# Redesigning a nanobody against a Clostridiaceae phosphatase domain

The target was a phosphotyrosine protein phosphatase I domain-containing protein from Clostridiaceae.

Target sequence: MIGCLERFEEYRIMDQIIFVCTGNTCRSPMAEGLFRALDGEARTGLTAQSAGLFAHDGLPASENAVKAAAELGADLSQHHARQLTPEMAKEAKYLVCMTAAHYDRLVEALPWAEDKVFTLSPVDVADPFGGDLATYRACAAQLKDAVGALIGNLEKGRA

Starting nanobody, numbered sequentially along the chain: QVQLVESGGGLVQAGGTLKLSCAASGSISSFNRMAWYRQAPGKQRELVASITSSGSTNYADSVKGRFTISKDNAENTLYLRMNSLKPEDTAVYYCKARNGRGIFGDKYWGQGTQVTVSS

Predicted structure:
Amino acid sequence: MIGCLERFEEYRIMDQIIFVCTGNTCRSPMAEGLFRALDGEARTGLTAQSAGLFAHDGLPASENAVKAAAELGADLSQHHARQLTPEMAKEAKYLVCMTAAHYDRLVEALPWAEDKVFTLSPVDVADPFGGDLATYRACAAQLKDAVGALIGNLEKGRA
Amino acid sequence: QVQLVESGGGLVQAGGTLKLSCAASGSISSFNRMAWYRQAPGKQRELVASITSSGSTNYADSVKGRFTISKDNAENTLYLRMNSLKPEDTAVYYCKARNGRGIFGDKYWGQGTQVTVSS
Repeated sequence: MIGCLERFEEYRIMDQIIFVCTGNTCRSPMAEGLFRALDGEARTGLTAQSAGLFAHDGLPASENAVKAAAELGADLSQHHARQLTPEMAKEAKYLVCMTAAHYDRLVEALPWAEDKVFTLSPVDVADPFGGDLATYRACAAQLKDAVGALIGNLEKGRA
Repeated sequence: QVQLVESGGGLVQAGGTLKLSCAASGSISSFNRMAWYRQAPGKQRELVASITSSGSTNYADSVKGRFTISKDNAENTLYLRMNSLKPEDTAVYYCKARNGRGIFGDKYWGQGTQVTVSS
């Protein structure tokens, strides 16, 4: 059965896209969730994950990030923050940062990974931390547009 | 459209020195990052050294202290000075330039120059 072999080979190749911010409780969990909500995994063949440059492992996504993402169809209720490790970066196909500062810090820390580190868009995604729900809604809307554009471009093979 | 052309490769004895050049057909001052990569036979292409528009440099651990990346904006040229060469440095060396940090930003590669280090 050719179909059985084809499914088996597809499962052997698991490419990852990792969204990166500072704490992995606000911006990058929202980007990850929105990538999945826009059917990005099926459309691109990439498995979405997120991590932080200075994260406390296990922390949930912030309450306002969960609320704002849920309004756009992304479920962050089971999110657990993760510190980005060199091993995760090695396995990733793409490391996508929320800001130019994240990009610079990541490339400085892991210079061998430079060719797979990018920013999500030319416009930085401002840190919503400490802001009200309206601030998180604006952040989530910005992320949805940028992630949507990213998925569309990856789908066409422009990378 | 910028072209990158590498030169300065060749055959050298272990412990020797080479200086690679990467001439650009246009201004390099606008690139936010330029780099040297290398690829040995049967191996993946790996980063050797990079330099930002502000002059910040990074090096692979295997070459740190032996190689120096630099650029000359007036001559539109990127350099790699390679000291204390070892046989494991044998590879094709490629120049790369990036304009911006986006996944779909402009990326330019040279055609490569061969470096062979004999024992």

All structures and outcomes here were computed, and none was measured.

## N58L

By the model's reckoning, N58L made a stronger binder than the starting design. The binder's Asn58, in CDR2, had rested against target Pro111, whereas leucine lay against Val107 and Glu108. A nonpolar side chain probably suited the valine and the glutamate's carbon stem better than an amide did. This mutant became the incumbent.

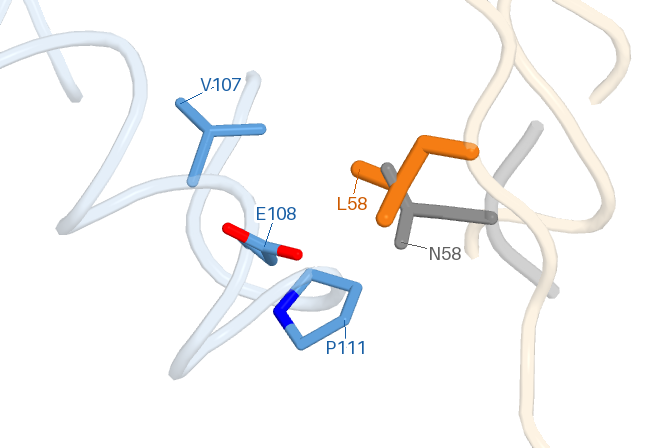
N58L beside target Val107, Glu108 and Pro111, with the old side chain in gray, the new one in orange and target residues in blue. Dashes in these pictures mark polar contacts in a single prediction; the text goes by what most predictions agree on, which may be fewer bonds.

## K96N and F104W

The takeaway for K96N with F104W was that predicted binding deteriorated sharply. In the incumbent's CDR3, Lys96 formed salt bridges with target Glu114 and Asp115, while Phe104 sat against target Leu150, Asn153 and Leu154. The mutant could not be placed reliably, so its contacts were unknown. Lost charge, added bulk or both could have been responsible, and the pair was dropped.

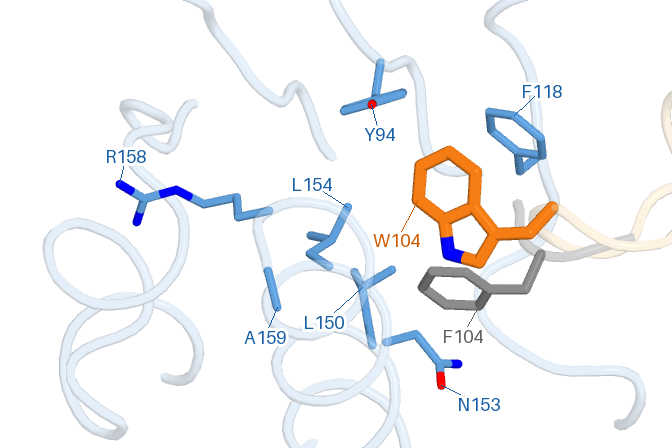
F104W with target residues including Leu150, Asn153 and Leu154.

## G102T and I103L

Basically, G102T with I103L pushed predicted binding upward. In CDR3, Gly102 had only grazed the target, but threonine reached its Ser121 and Pro122. Leucine kept isoleucine's contacts with target Tyr94 and Phe118, exchanging Leu150 and Ala159 for Leu154. The binder's Arg98 also settled against target Tyr103. The loop may have fitted more snugly, though neither replacement could be credited alone. Both were kept.

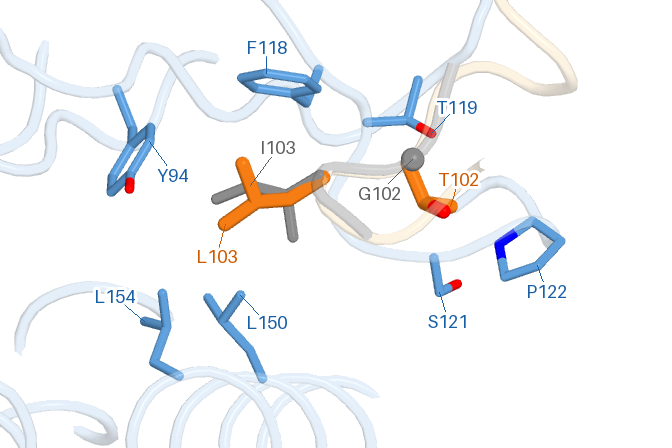
G102T and I103L among target Tyr94, Phe118, Ser121, Pro122 and Leu154.

## L103Y and F104L

For the L103Y and F104L mutant, the modelled interface bound worse. Tyrosine hydrogen-bonded to the backbone of target Leu150 but gave up Tyr94 and Leu154. Leucine merely brushed target Asn153, where phenylalanine had also covered Leu150 and Leu154, and the binder's Arg98 lost its hydrogen bond to target Tyr103. The new polar contact apparently could not make up for these losses, and the incumbent stayed.

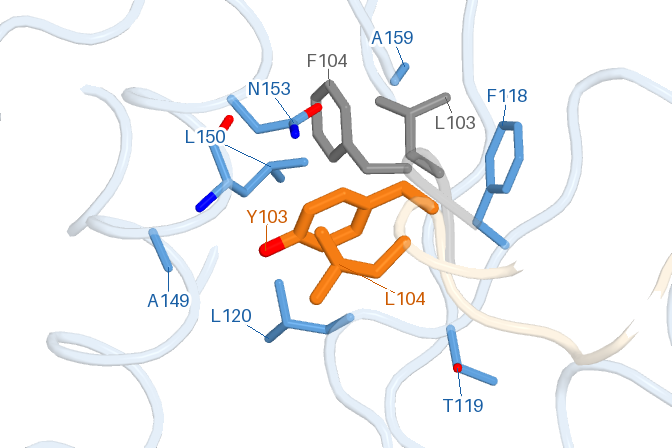
L103Y and F104L near target Phe118, Leu150 and Asn153.

## N32I and T57P

The mutant carrying N32I and T57P probably bound better, according to the prediction. Binder position 32, in CDR1, skimmed target Tyr103 before and after, and position 57, in CDR2, made no lasting contact either way. The gains appeared in the framework, where Tyr37 hydrogen-bonded to the backbone of target Asp115 and Leu47 met target Trp112. Proline restricts the backbone and may have acted indirectly, but the replacements' own contacts did not explain the result. Both were carried forward.

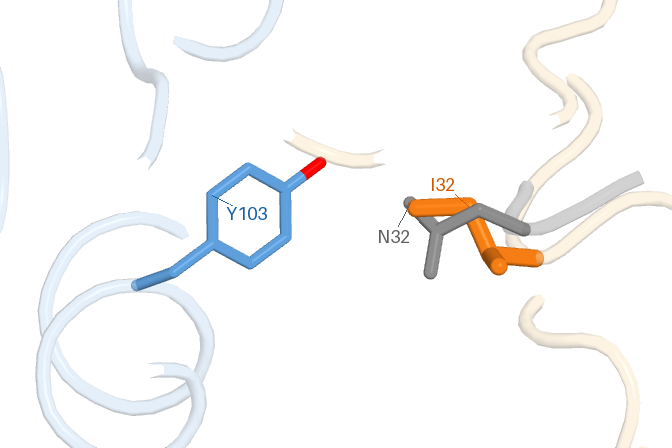
N32I beside target Tyr103.

## I32V and S56K

By the model's reckoning, I32V with S56K was about as good a binder as the incumbent. The shorter valine lost a faint contact with target Tyr103, while lysine in CDR2 just reached target Glu108, which serine had not. Both changes looked marginal, and neither was kept.

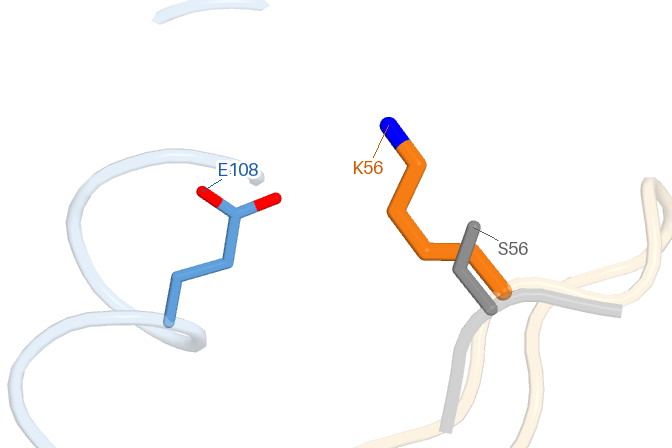
S56K near target Glu108.

## R33Y and T102S

For R33Y with T102S, the upshot was poorer predicted binding. Tyrosine in CDR1 lay against target Glu114 as arginine had, but without a complementary charge. Serine, lacking threonine's methyl group, let go of target Ser121 and Pro122. The binder's Lys107 gained a salt bridge to target Asp115, but the framework's recent gains vanished. Either replacement could have been costly, and both were discarded.

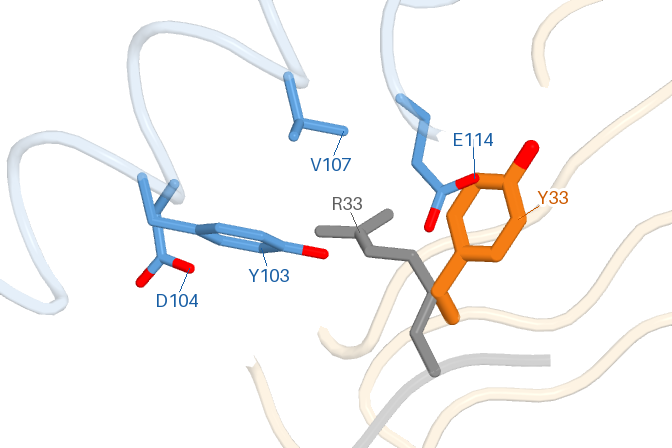
R33Y with target Tyr103, Asp104, Val107 and Glu114.

## R33W and L103F

Put simply, R33W with L103F drove predicted binding steeply downward. Tryptophan added target Asp115 to arginine's Glu114 contact, and phenylalanine added target Leu150 and Leu154 to leucine's Tyr94 and Phe118. Meanwhile, the binder's Tyr37 shifted its hydrogen bonds and its Leu47 left target Pro111. The larger rings touched more of the target but may have disturbed the overall fit. The incumbent stood.

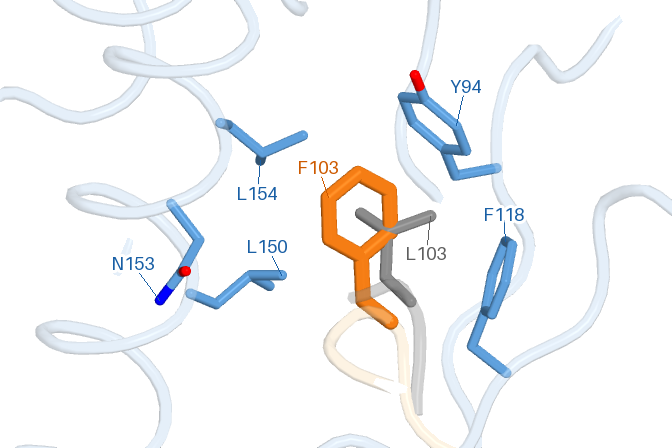
L103F among target Tyr94, Phe118, Leu150, Asn153 and Leu154.

## T52S

With T52S, the interface was predicted to bind better. Neither threonine nor serine at this CDR2 position held a contact with the target, and the binder's Arg101 actually lost its salt bridge to target Asp104. The contacts did not account for the improvement. This mutant became the incumbent.

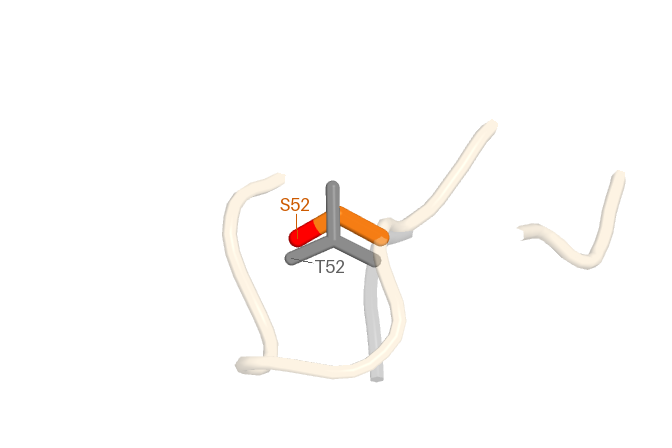
T52S, with no target residue close enough to be drawn.

## R33G

The R33G mutant probably bound far worse, going by the model. Removing the side chain ended the contact with target Glu114, and the binder's Leu47 slipped off target Trp112. The return of the bridge from binder Arg101 to target Asp104 did not rescue it. Arginine's reach and positive charge likely suited this acidic spot, so it was retained.

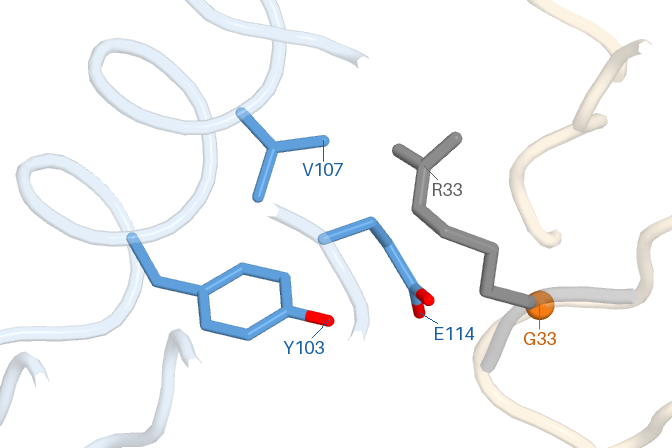
R33G near target Tyr103, Val107 and Glu114.

## R101L and T102W

In the model's estimation, R101L with T102W was a weaker binder than the incumbent. Leucine preserved arginine's contacts with target Ala100, Tyr103 and Thr119, including the backbone-to-backbone hydrogen bond to Thr119. Tryptophan kept target Ser121 and Pro122 and added hydrogen bonds involving Thr119 and Leu120. However, the binder's Arg98 lost hydrogen bonds to target Tyr103 and Glu114, and its Leu47 left Trp112. Those distant losses may have outweighed the local gains, and the pair was dropped.

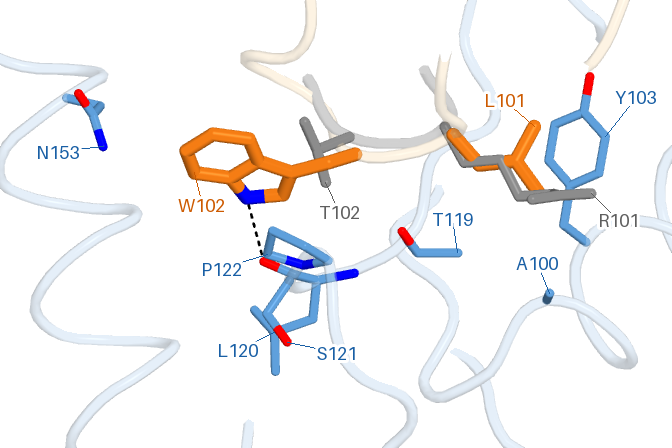
R101L and T102W beside target Ala100, Tyr103, Thr119, Leu120, Ser121 and Pro122.

## R33W

The takeaway for R33W alone was a severe fall in predicted binding. Tryptophan hydrogen-bonded to target Glu114 and extended to Asp115, but the binder's Tyr37, Leu47 and Leu58 lost contacts with target Glu114, Pro111 and Val107, respectively. With tyrosine, glycine and tryptophan all appearing in poorer designs, this position seemed to need something long, flexible and positive. Arginine stayed.

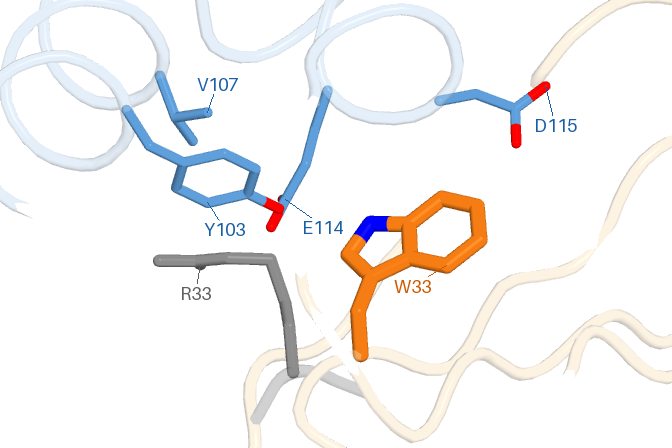
R33W with target Tyr103, Val107, Glu114 and Asp115.

## R98A and F104S

Basically, R98A with F104S pushed predicted binding downward. The binder's Arg98 had been a CDR3 hub, lying against target Tyr103 and Phe118, pairing with Glu114, and hydrogen-bonding to Tyr103 and the backbones of Glu114 and Val117. Alanine held none of this. Serine likewise surrendered phenylalanine's cover of target Leu150 and Leu154. Either loss could plausibly have hurt, and neither replacement was kept.

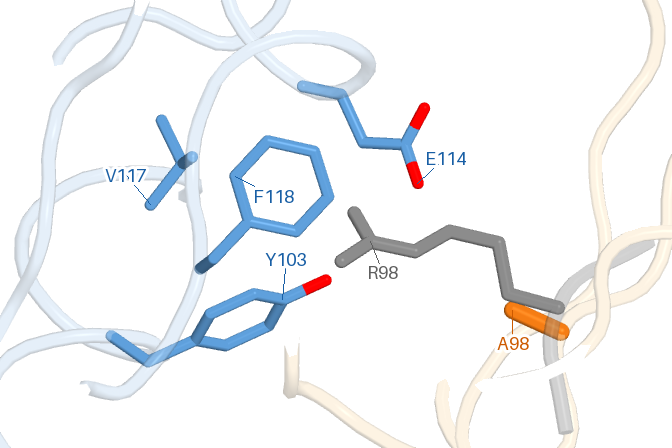
R98A with target Tyr103, Glu114, Val117 and Phe118.

## I32Y

For the I32Y mutant, the computed interface bound worse. Both isoleucine and tyrosine leaned on target Tyr103, so the contacts offered no clear explanation. Since valine had seemed tolerable, a compact aliphatic side chain may have fitted better than a ring. Isoleucine remained.

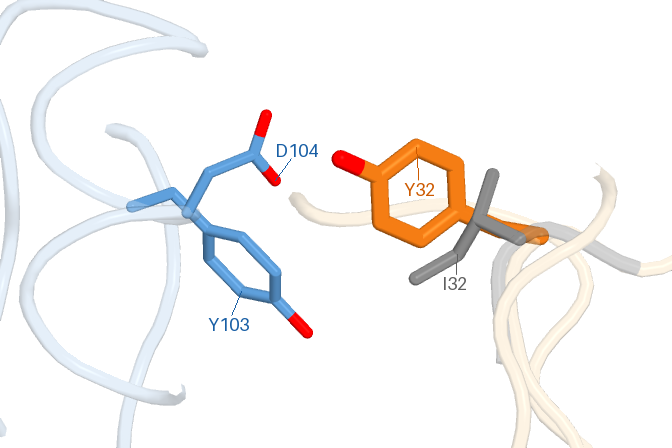
I32Y near target Tyr103 and Asp104.

## S56K

On its own, S56K probably bound about as well as the incumbent, the prediction suggested. Lysine formed a salt bridge with target Glu108, where serine had made no lasting contact. Surface charge pairs often earn little because water competes for both partners, which may have applied here. The replacement was not adopted.

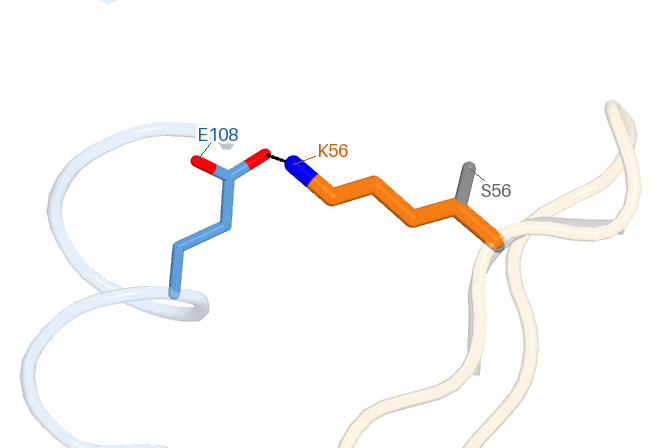
S56K beside target Glu108.

## L58N and K107S

By the model's reckoning, L58N with K107S was a much weaker binder. Asparagine only grazed target Glu108, where leucine had spanned Val107, Glu108 and Pro111. Serine in CDR3 lost lysine's salt bridge to target Asp115, and the binder's Lys96 lost its own bridge there too. The earlier gain from N58L suggested that reversing it explained part of the drop. The incumbent held.

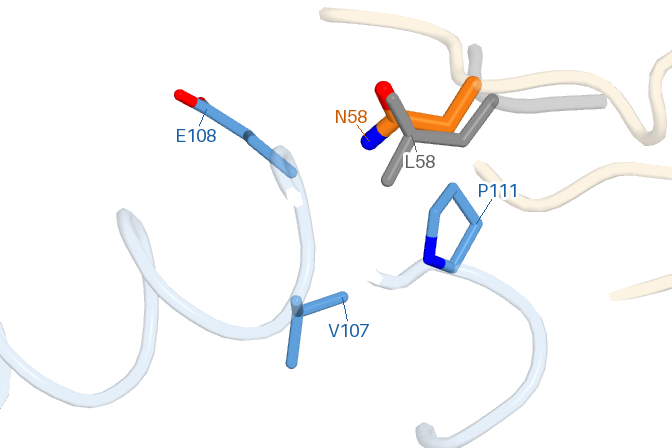
L58N with target Val107, Glu108 and Pro111.

## K96Y and T102Y

For K96Y with T102Y, the upshot was far poorer predicted binding. Tyrosine at binder position 96 lost the salt bridges to target Glu114 and Asp115, while tyrosine at 102 added target Leu120 to Ser121 and Pro122. The binder's Tyr37 and Leu47 also lost contacts. Both mutants lacking Lys96 fared badly, which hinted that its charge mattered, though each carried another replacement. The pair was discarded.

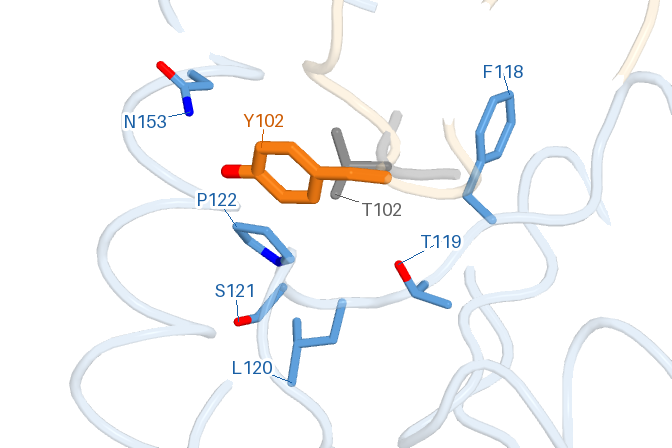
T102Y near target Leu120, Ser121 and Pro122.

## The final design

The best design combined N32I, T52S, T57P, N58L, G102T and I103L. It was predicted to bind far better than the start, with a confidently modelled interface.

Final sequence: QVQLVESGGGLVQAGGTLKLSCAASGSISSFIRMAWYRQAPGKQRELVASISSSGSPLYADSVKGRFTISKDNAENTLYLRMNSLKPEDTAVYYCKARNGRTLFGDKYWGQGTQVTVSS

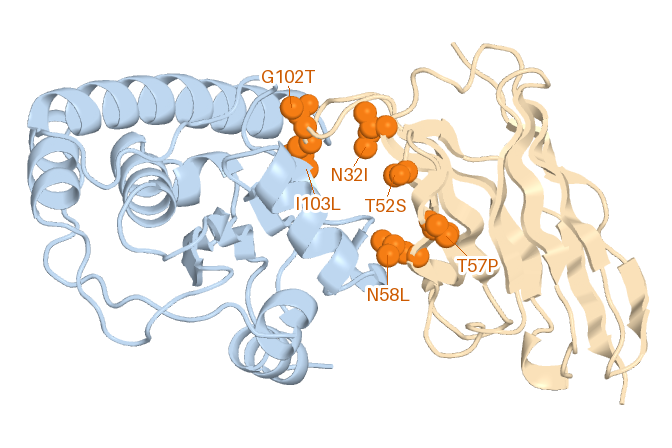
The whole final complex, with the target in pale blue, the binder in pale orange and side chains that differ from the start as orange spheres.

## What this target wants

The predictions favored positive side chains around target Glu114 and Asp115, supplied by the binder's Arg33, Lys96, Arg98 and Lys107, with support from Tyr37. Only Arg33 among these was tested alone.

They also favored nonpolar cover on either side. The binder's Leu47 and Leu58 met the target helix from Val107 to Trp112, while its Leu103 and Phe104 covered target Tyr94, Phe118, Leu150 and Leu154. Binder Arg101 paired its backbone with target Thr119, and the modest Thr102 fitted against Ser121 and Pro122. Ser52 and the Ile32 and Pro57 pair were preferred for reasons the contacts left unclear.

The predictions argued against removing those positive charges or shrinking Phe104, and against new aromatic rings at binder positions 32, 33, 102 and 103, although much of that evidence came from paired replacements. Extra contacts repeatedly failed to pay when established ones slipped elsewhere.